User: The site on this bacterial DMP19-family DNA mimic protein mixes acidic and polar side chains with aromatic rings. How does a minibinder satisfy the polar groups while covering the rings?

Target sequence: MEKMTNIIVSDLSFDSKDEYDIIRSNISFINLLLEEGADEELVYEDAFLSYYVDYYDSEYKNGDFSQYVYNSGWNTVINDMVAKGLAKIGATEHLAHFRKMVAVAESLPDEEMSTFLNSQYFGTNNLRDSLNDKGFYDIDEDIMLLNARWLRNHSNLRVLSIDEMFVEAERLLGKHIDRE

Starting binder sequence: MIYHQLRMFAHALSIVLEEKGDELSEEVKRVLEKLKAAETFREFRKIMRENPEEAEILFRKIEELGFRVYTGE

Predicted structure:
């Protein structure tokens, strides 16, 4: 496999009036590579920063910080990617909030965190509720818009047709991809 | 790592079942369980293609709950 060196998105996503579509296209390309067996280390870092920023934004908006913790499995690599990505897109207030919430979770004994990650998320769960913080919604920065604009202005952005994206994925992987 | 968006979907679908399960037919619930069990995006898309009406109902319920989910390009 070759190392990916660009952010790759479809021409449809780049030309779309929906600001989220460019983020979606980048995620789709990365997920295609990973599903076909790519090592994560071969994915272009800046593409992964956008990928994980959107993951954090989505999990928080769906179920607050506790859902991010639970579904990410509380992973240091993912946390570092989220922090770096928030910094790169200029979401400074969100980065400060994220670091505060990481510190809260890190203050928990490892055994309590492990119990939480292996328990039922739904229902009565005092630890889940202690990891939630609605201050996220008071922050004026729009993570989705900052993320999308950062991609659009990225010096290593490559805009390809859908067919060309599959050709590029096959080239990087060194194998044929069955398109369904 | 590839499980991130699939895990987010499974979580959202579990909430749909908990909050709106009484509004779902048995056929829609069956498709819900298939989607929750999908381990790859290829499998997930196959289930959606084979069950388009049920999938549409489930995604509409997800939207009604205000959840943001990745659906693919």
């Amino acid at each position: 496999m070759e190392k990916m060196t660009n952010i790759i998105v479809s021409d449809l996503s780049f030309d779309s009036k929906d600001e989220y579509d460019i983020i979606r296209s980048n995620i789709s390309f990365i997920n295609l590579l990973l599903e076909e067996g790519a090592d994560e280390e071969l994915v272009y870092e800046d593409a992964f920063l956008s990928y994980y920023v959107d993951y954090y934004d989505s999990e928080y908006k769906n179920g607050d910080f506790s859902q991010y913790v639970y579904n990410s499995g509380w992973n240091t690599v993912i946390n570092d990617m989220v922090a770096k990505g928030l910094a790169k897109i200029g979401a400074t207030e969100h980065l400060a909030h994220f670091r505060k919430m990481v510190a809260v979770a890190e203050s928990l004994p490892d055994e309590e965190m492990s119990t939480f990650l292996n328990s039922q998320y739904f229902g009565t769960n005092n630890l889940r509720d202690s990891l939630n913080d609605k201050g996220f919604y008071d922050i004026d920065e729009d993570i989705m818009l900052l993320n999308a604009r950062w991609l659009r202005n990225h010096s290593n952005l490559r805009v390809l047709s859908i067919d060309e994206m599959f050709v590029e994925a096959e080239r990087l992987l060194g194998k044929h991809i069955d398109r369904e | 790592m590839i499980y991130h968006q699939l895990r987010m979907f499974a979580h959202a679908l579990s909430i749909v079942l908990e909050e709106k399960g009484d509004e779902l037919s048995e056929e829609v619930k069956r498709v819900l369980e298939k989607l929750k069990a999908a381990e790859t995006f290829r499998e997930f898309r196959k289930i959606m293609r084979e069950n388009p009406e049920e999938a549409e109902i489930l995604f509409r319920k997800i939207e009604e709950l205000g959840f943001r989910v990745y659906t693919g390009e």

Reply: The binder lays its first helix against the target's aromatic residues, offers arginines from its third helix to glutamates, and runs its C-terminal tail along a largely polar stretch. All structures and binding effects here come from computation rather than measurement.

User: What does Y3L/Q5V do to the strength of the complex?

Reply: It is predicted to weaken it greatly. Binder Tyr3 has no steady contact, but Gln5, in the first helix, hydrogen-bonds to target Asn31 and Tyr51. Valine's side chain cannot do that, which may explain the loss, though the edits are not separated.

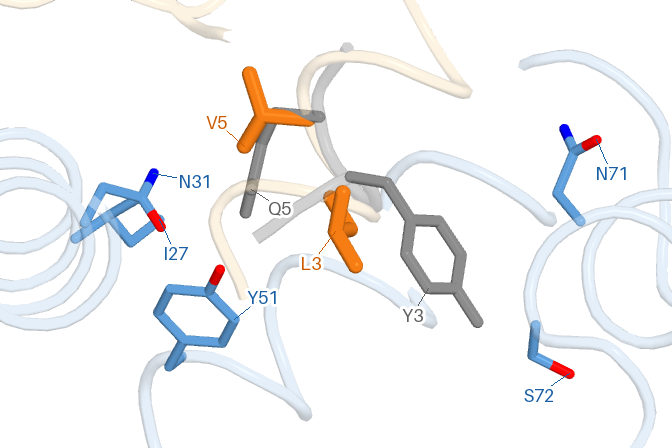
Y3L/Q5V is overlaid on the earlier pose near target Asn31 and Tyr51, with old side chains gray, new ones orange and target residues blue. Here and below, any dashes link polar atoms that lie close in one sampled model; only those that persist from model to model count as bonds in the text.

User: What's the verdict on F41V/F67T?

Reply: Unfavourable, with weaker predicted binding. Binder Phe41, in the third helix, rests against target Asn31, while Phe67 in the tail meets target Asn62. Short, branched replacements may cover these amides poorly, but the variant has no reliable pose to check.

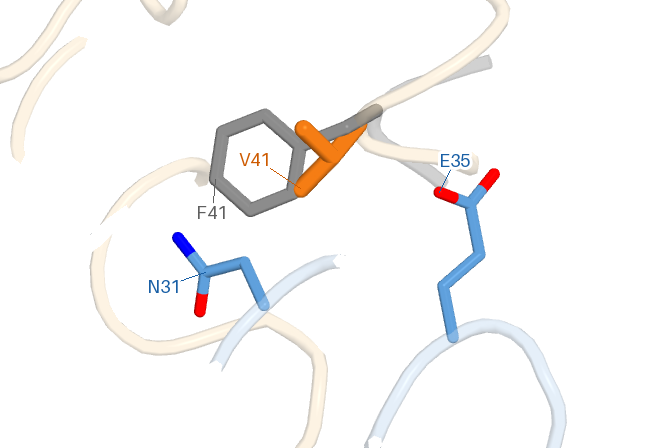
F41V is shown beside target Asn31 and Glu35.

User: Does R7L make the binder–target association less stable?

Reply: Yes, the modelled association becomes less stable. Arg7, in the binder's first helix, lies against target Asn71. Leucine is shorter and wholly nonpolar, so it probably suits that neighbour less well.

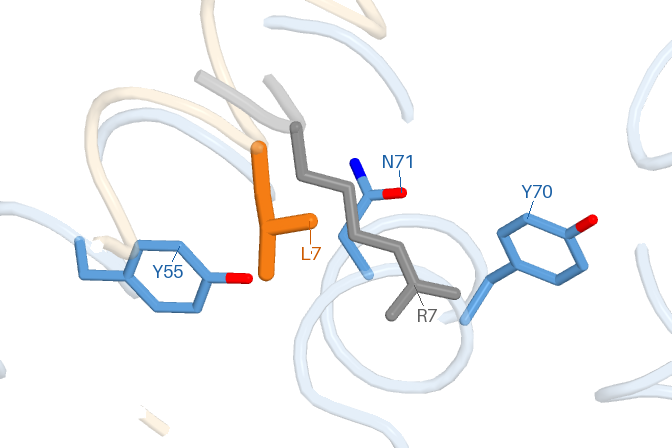
R7L is shown with target Tyr55, Tyr70 and Asn71.

User: Does Y70N strengthen how the binder holds onto the target?

Reply: No, predicted binding gets weaker. Tyr70 in the binder's tail sits against target Arg24 and Ile27 and hydrogen-bonds to Ser28. Asparagine is polar too, but likely lacks the reach and surface to do both jobs.

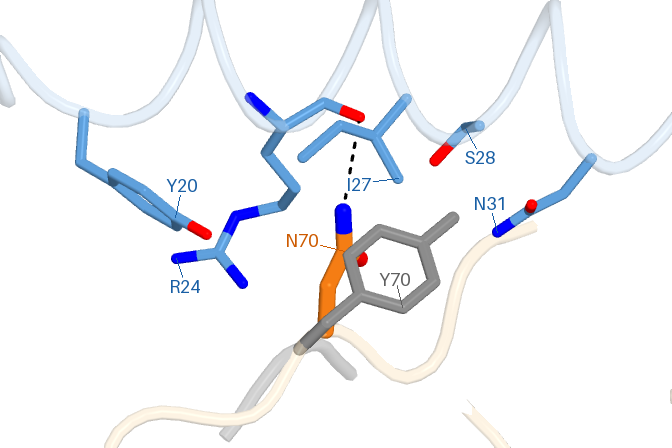
Y70N is shown near target Arg24, Ile27 and Ser28.

User: Does T40E/R45K weaken binding?

Reply: Yes, severely, in the prediction. Binder Thr40, in the loop before the third helix, hydrogen-bonds to target Glu35, which binder Arg45 only grazes. A new carboxylate could repel Glu35, although the lysine may share the blame.

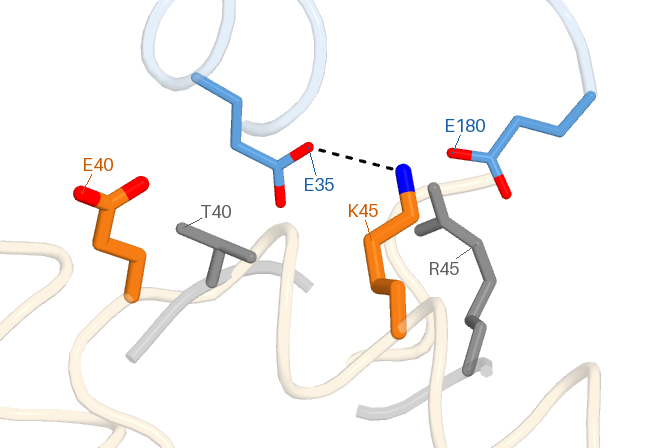
T40E/R45K is shown with target Glu35 and Glu180.

User: What does M1F/Y70S do to the strength of the complex?

Reply: It weakens the modelled complex. Binder Met1 only brushes target Leu34, Glu40 and Tyr52. Losing the ring of binder Tyr70 seems the likelier cause, but this trial cannot isolate it.

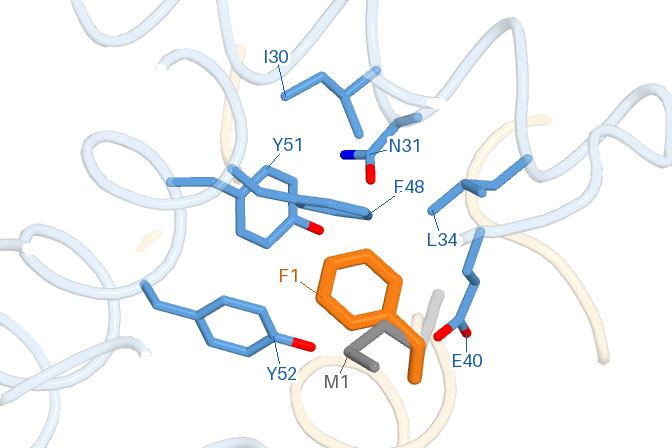
M1F is shown near target Leu34, Glu40 and Tyr52.

User: What's the verdict on T40N?

Reply: Neutral. Predicted binding is about unchanged, and the edit is not kept. Binder Asn40 loses threonine's hydrogen bond and hardly reaches target Glu35. That bond therefore looks dispensable, suggesting that T40E/R45K suffers from the added charge or the lysine instead.

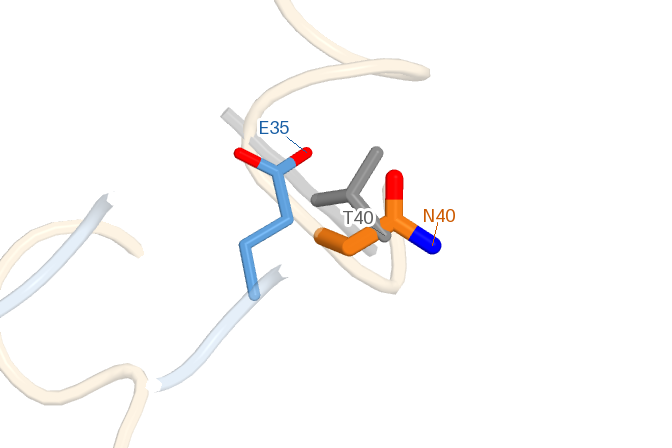
T40N is shown beside target Glu35.

User: Does Q5M make the association less stable?

Reply: Yes, it is computed to be less stable. Methionine roughly matches the size of binder Gln5 but lacks its amide, so the hydrogen bonds to target Asn31 and Tyr51 probably matter.

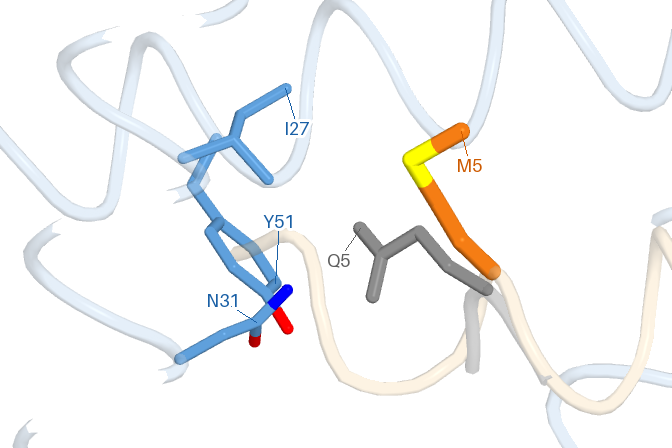
Q5M is overlaid on the earlier pose near target Ile27, Asn31 and Tyr51.

User: Does F41N/Y70W strengthen the binder's hold?

Reply: No, binding is expected to weaken. Binder position 41 loses the ring that covers target Asn31, while tryptophan at 70 adds bulk and lacks a hydroxyl for target Ser28. Either could hurt, and the new contacts are too uncertain to say which.

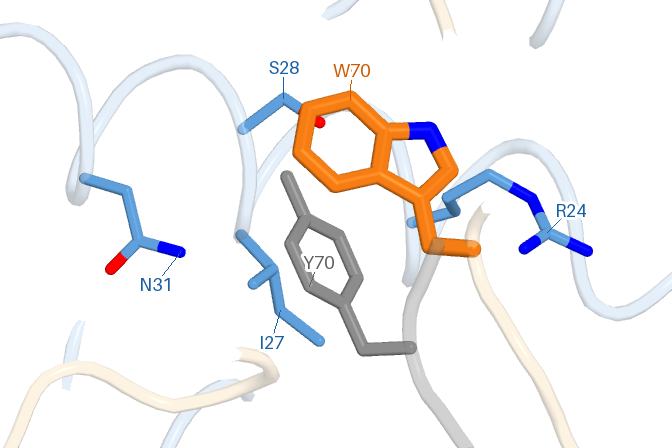
Y70W is shown with target Arg24, Ile27 and Ser28.

User: Does H4R/R7Q weaken binding?

Reply: Yes, it is predicted to. His4, in the binder's first helix, nestles against target Tyr52, Tyr55 and Ile78, where a long, charged arginine may fit badly. Shortening binder Arg7 could also cost contact with target Asn71.

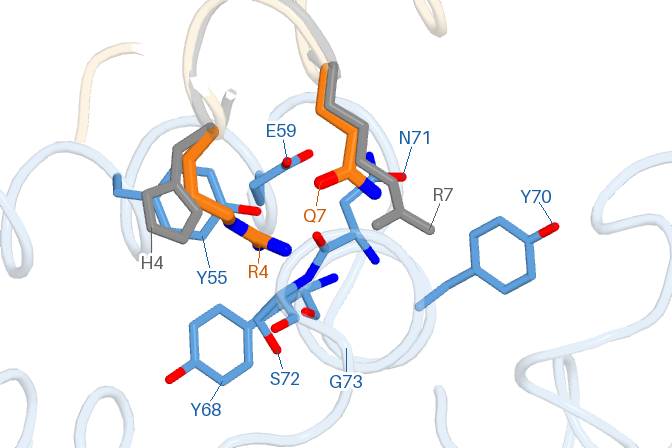
H4R/R7Q is overlaid on the earlier pose near target Tyr55, Glu59 and Asn71.

User: What does Y70L/T71Q do to the strength of the complex?

Reply: It lowers the predicted strength. Leucine keeps binder position 70 hydrophobic but offers no side-chain hydrogen bond to target Ser28. Replacing binder Thr71 may also disturb its bond to target Arg24.

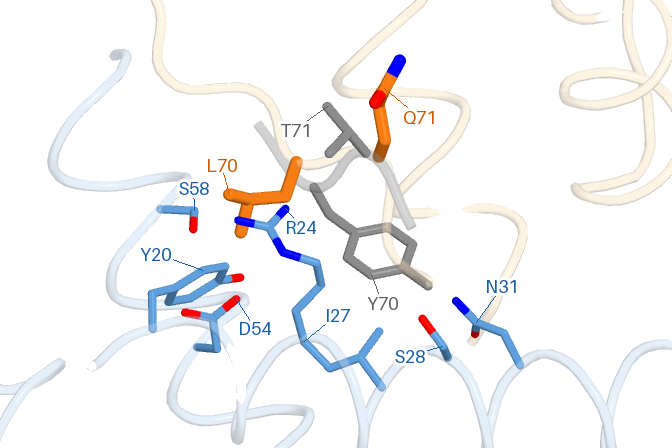
Y70L/T71Q is shown near target Arg24, Ile27 and Ser28.

User: What's the verdict on H4M/Y70L?

Reply: Unfavourable, with weaker computed binding, so the start remains the best design so far. The binder again gives up Tyr70, and trades the His4 ring beside target Tyr52 and Tyr55 for a flexible chain. Methionine's own effect is unresolved.

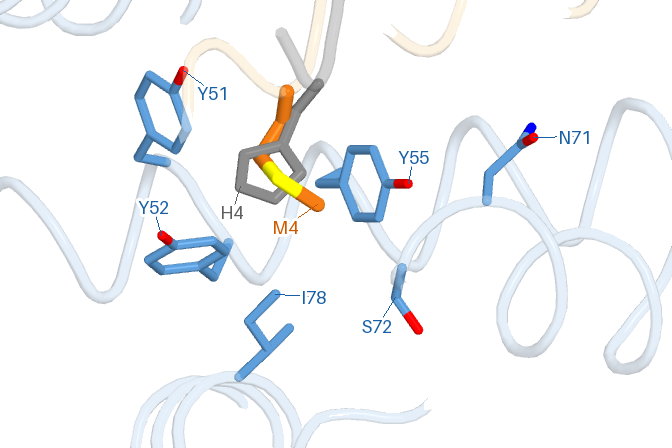
H4M is shown with target Tyr52, Tyr55 and Ile78.

User: Does F67L make the association less stable?

Reply: No, the predicted association becomes far more stable, and the edit is carried forward. Leu67 in the binder's tail leans on target Asn62 just as phenylalanine does, so the contacts don't explain the gain. Perhaps the smaller side chain lets the tail settle more easily.

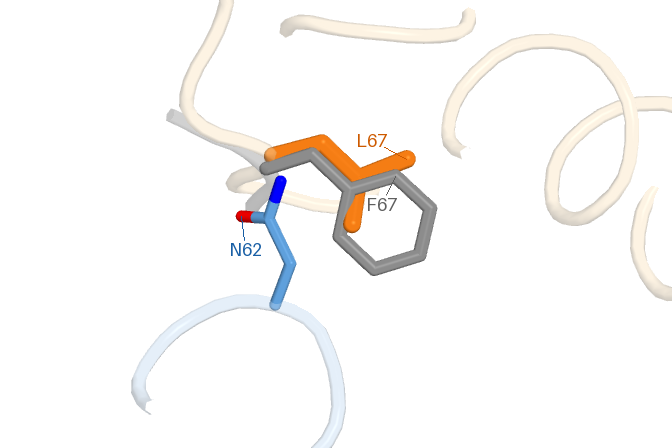
F67L is shown beside target Asn62.

User: Does adding R42M/Y70N strengthen the binder's hold?

Reply: No, modelled binding gets weaker, and both edits are dropped. In the binder's third helix, Met42 keeps the backbone hydrogen bond to target Glu35 but loses arginine's salt bridge to Glu36. Binder Asn70 still touches target Ile27 but lets go of Arg24 and Ser28.

Elsewhere, binder Glu18, Thr71 and Glu73 lose contacts with target Phe122, Arg24 and Ile162 respectively, while binder Met1 gains one with target Glu40. A looser tail and the missing charge pair may both contribute.

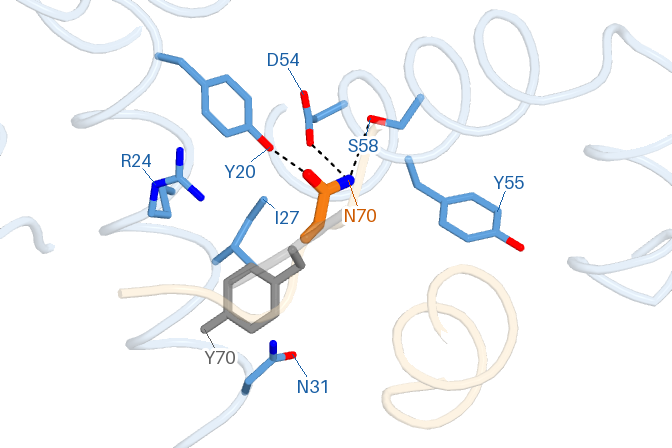
Y70N is shown near target Tyr20, Arg24 and Ile27.

User: Does Q5Y/I15E weaken binding?

Reply: No, it is predicted to strengthen it, and both edits join F67L in the best design so far. Binder Tyr5 keeps glutamine's packing against target Ile27 and Tyr51 and adds Tyr55. It gives up the bond to target Asn31 but hydrogen-bonds to Asp54 and the backbone of Tyr51 and Tyr55.

Further along the first helix, binder Glu15 meets target Phe122 as isoleucine does. The contacts point to the tyrosine, though neither edit is tested alone.

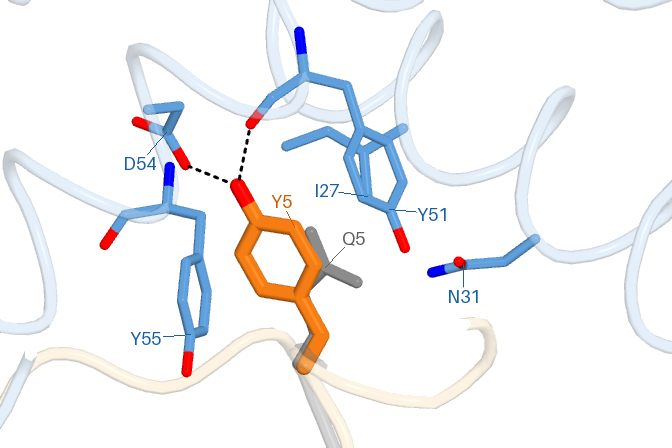
Q5Y is shown with target Ile27, Tyr51, Asp54 and Tyr55.

User: What does Y3N/H4P do to the strength of the complex?

Reply: It strengthens the modelled complex, and both edits are kept. Binder Tyr3, in the N-terminal loop, lies against target Glu35 in the best design so far. Asn3 instead hydrogen-bonds to target Asn31 and Tyr51, the former partners of binder Gln5.

Binder Pro4 gives up histidine's contacts with target Tyr52 and Ile78, including a hydrogen bond to Tyr52, and fits against Tyr51 and Tyr55. Proline suits both aromatic faces and the start of a helix, so either edit could be helping.

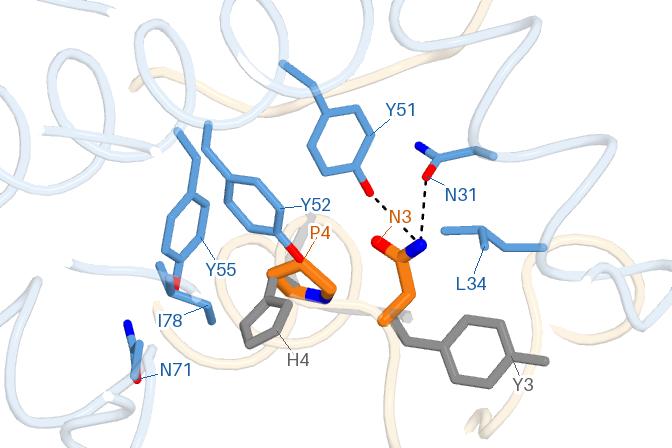
Y3N/H4P is shown near target Asn31, Tyr51 and Tyr55.

User: Which design ranks best overall?

Reply: The one carrying Y3N/H4P/Q5Y/I15E/F67L. It is predicted to bind far better than the start, with a confidently modelled interface.

Final binder sequence: MINPYLRMFAHALSEVLEEKGDELSEEVKRVLEKLKAAETFREFRKIMRENPEEAEILFRKIEELGLRVYTGE

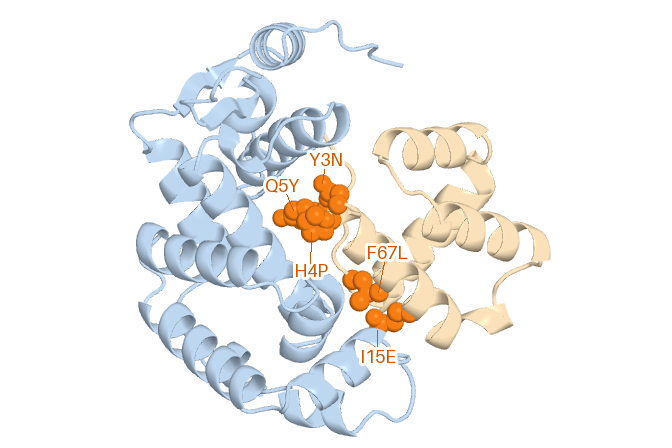
The whole final complex is shown with the target pale blue, the binder pale orange and side chains that differ from the start as orange spheres.

User: What does this target want from a binder?

Reply: Around target Asn31, Tyr51, Asp54 and Tyr55, the predictions favour packing combined with hydrogen bonding: a small amide at binder position 3, proline at 4 and tyrosine at 5, all supported by paired edits. In the tail they favour leucine over phenylalanine at 67, the clearest single gain, and tyrosine at 70 to span target Ile27 and Ser28.

The best design also keeps binder Arg7 against target Asn71, an aromatic ring at 41, and arginines at 42 and 49 paired with target Glu36 and Glu180. Binder Met8, His11, Arg68 and Glu73 make further packing and polar contacts, though no trial tests them.

The predictions argue against a side chain without hydrogen-bonding groups at binder position 5, leucine at 7 and replacing the tyrosine at 70. Less certainly, they discourage shrinking 41, removing the positive charge at 42, or placing an acid at 40 beside target Glu35.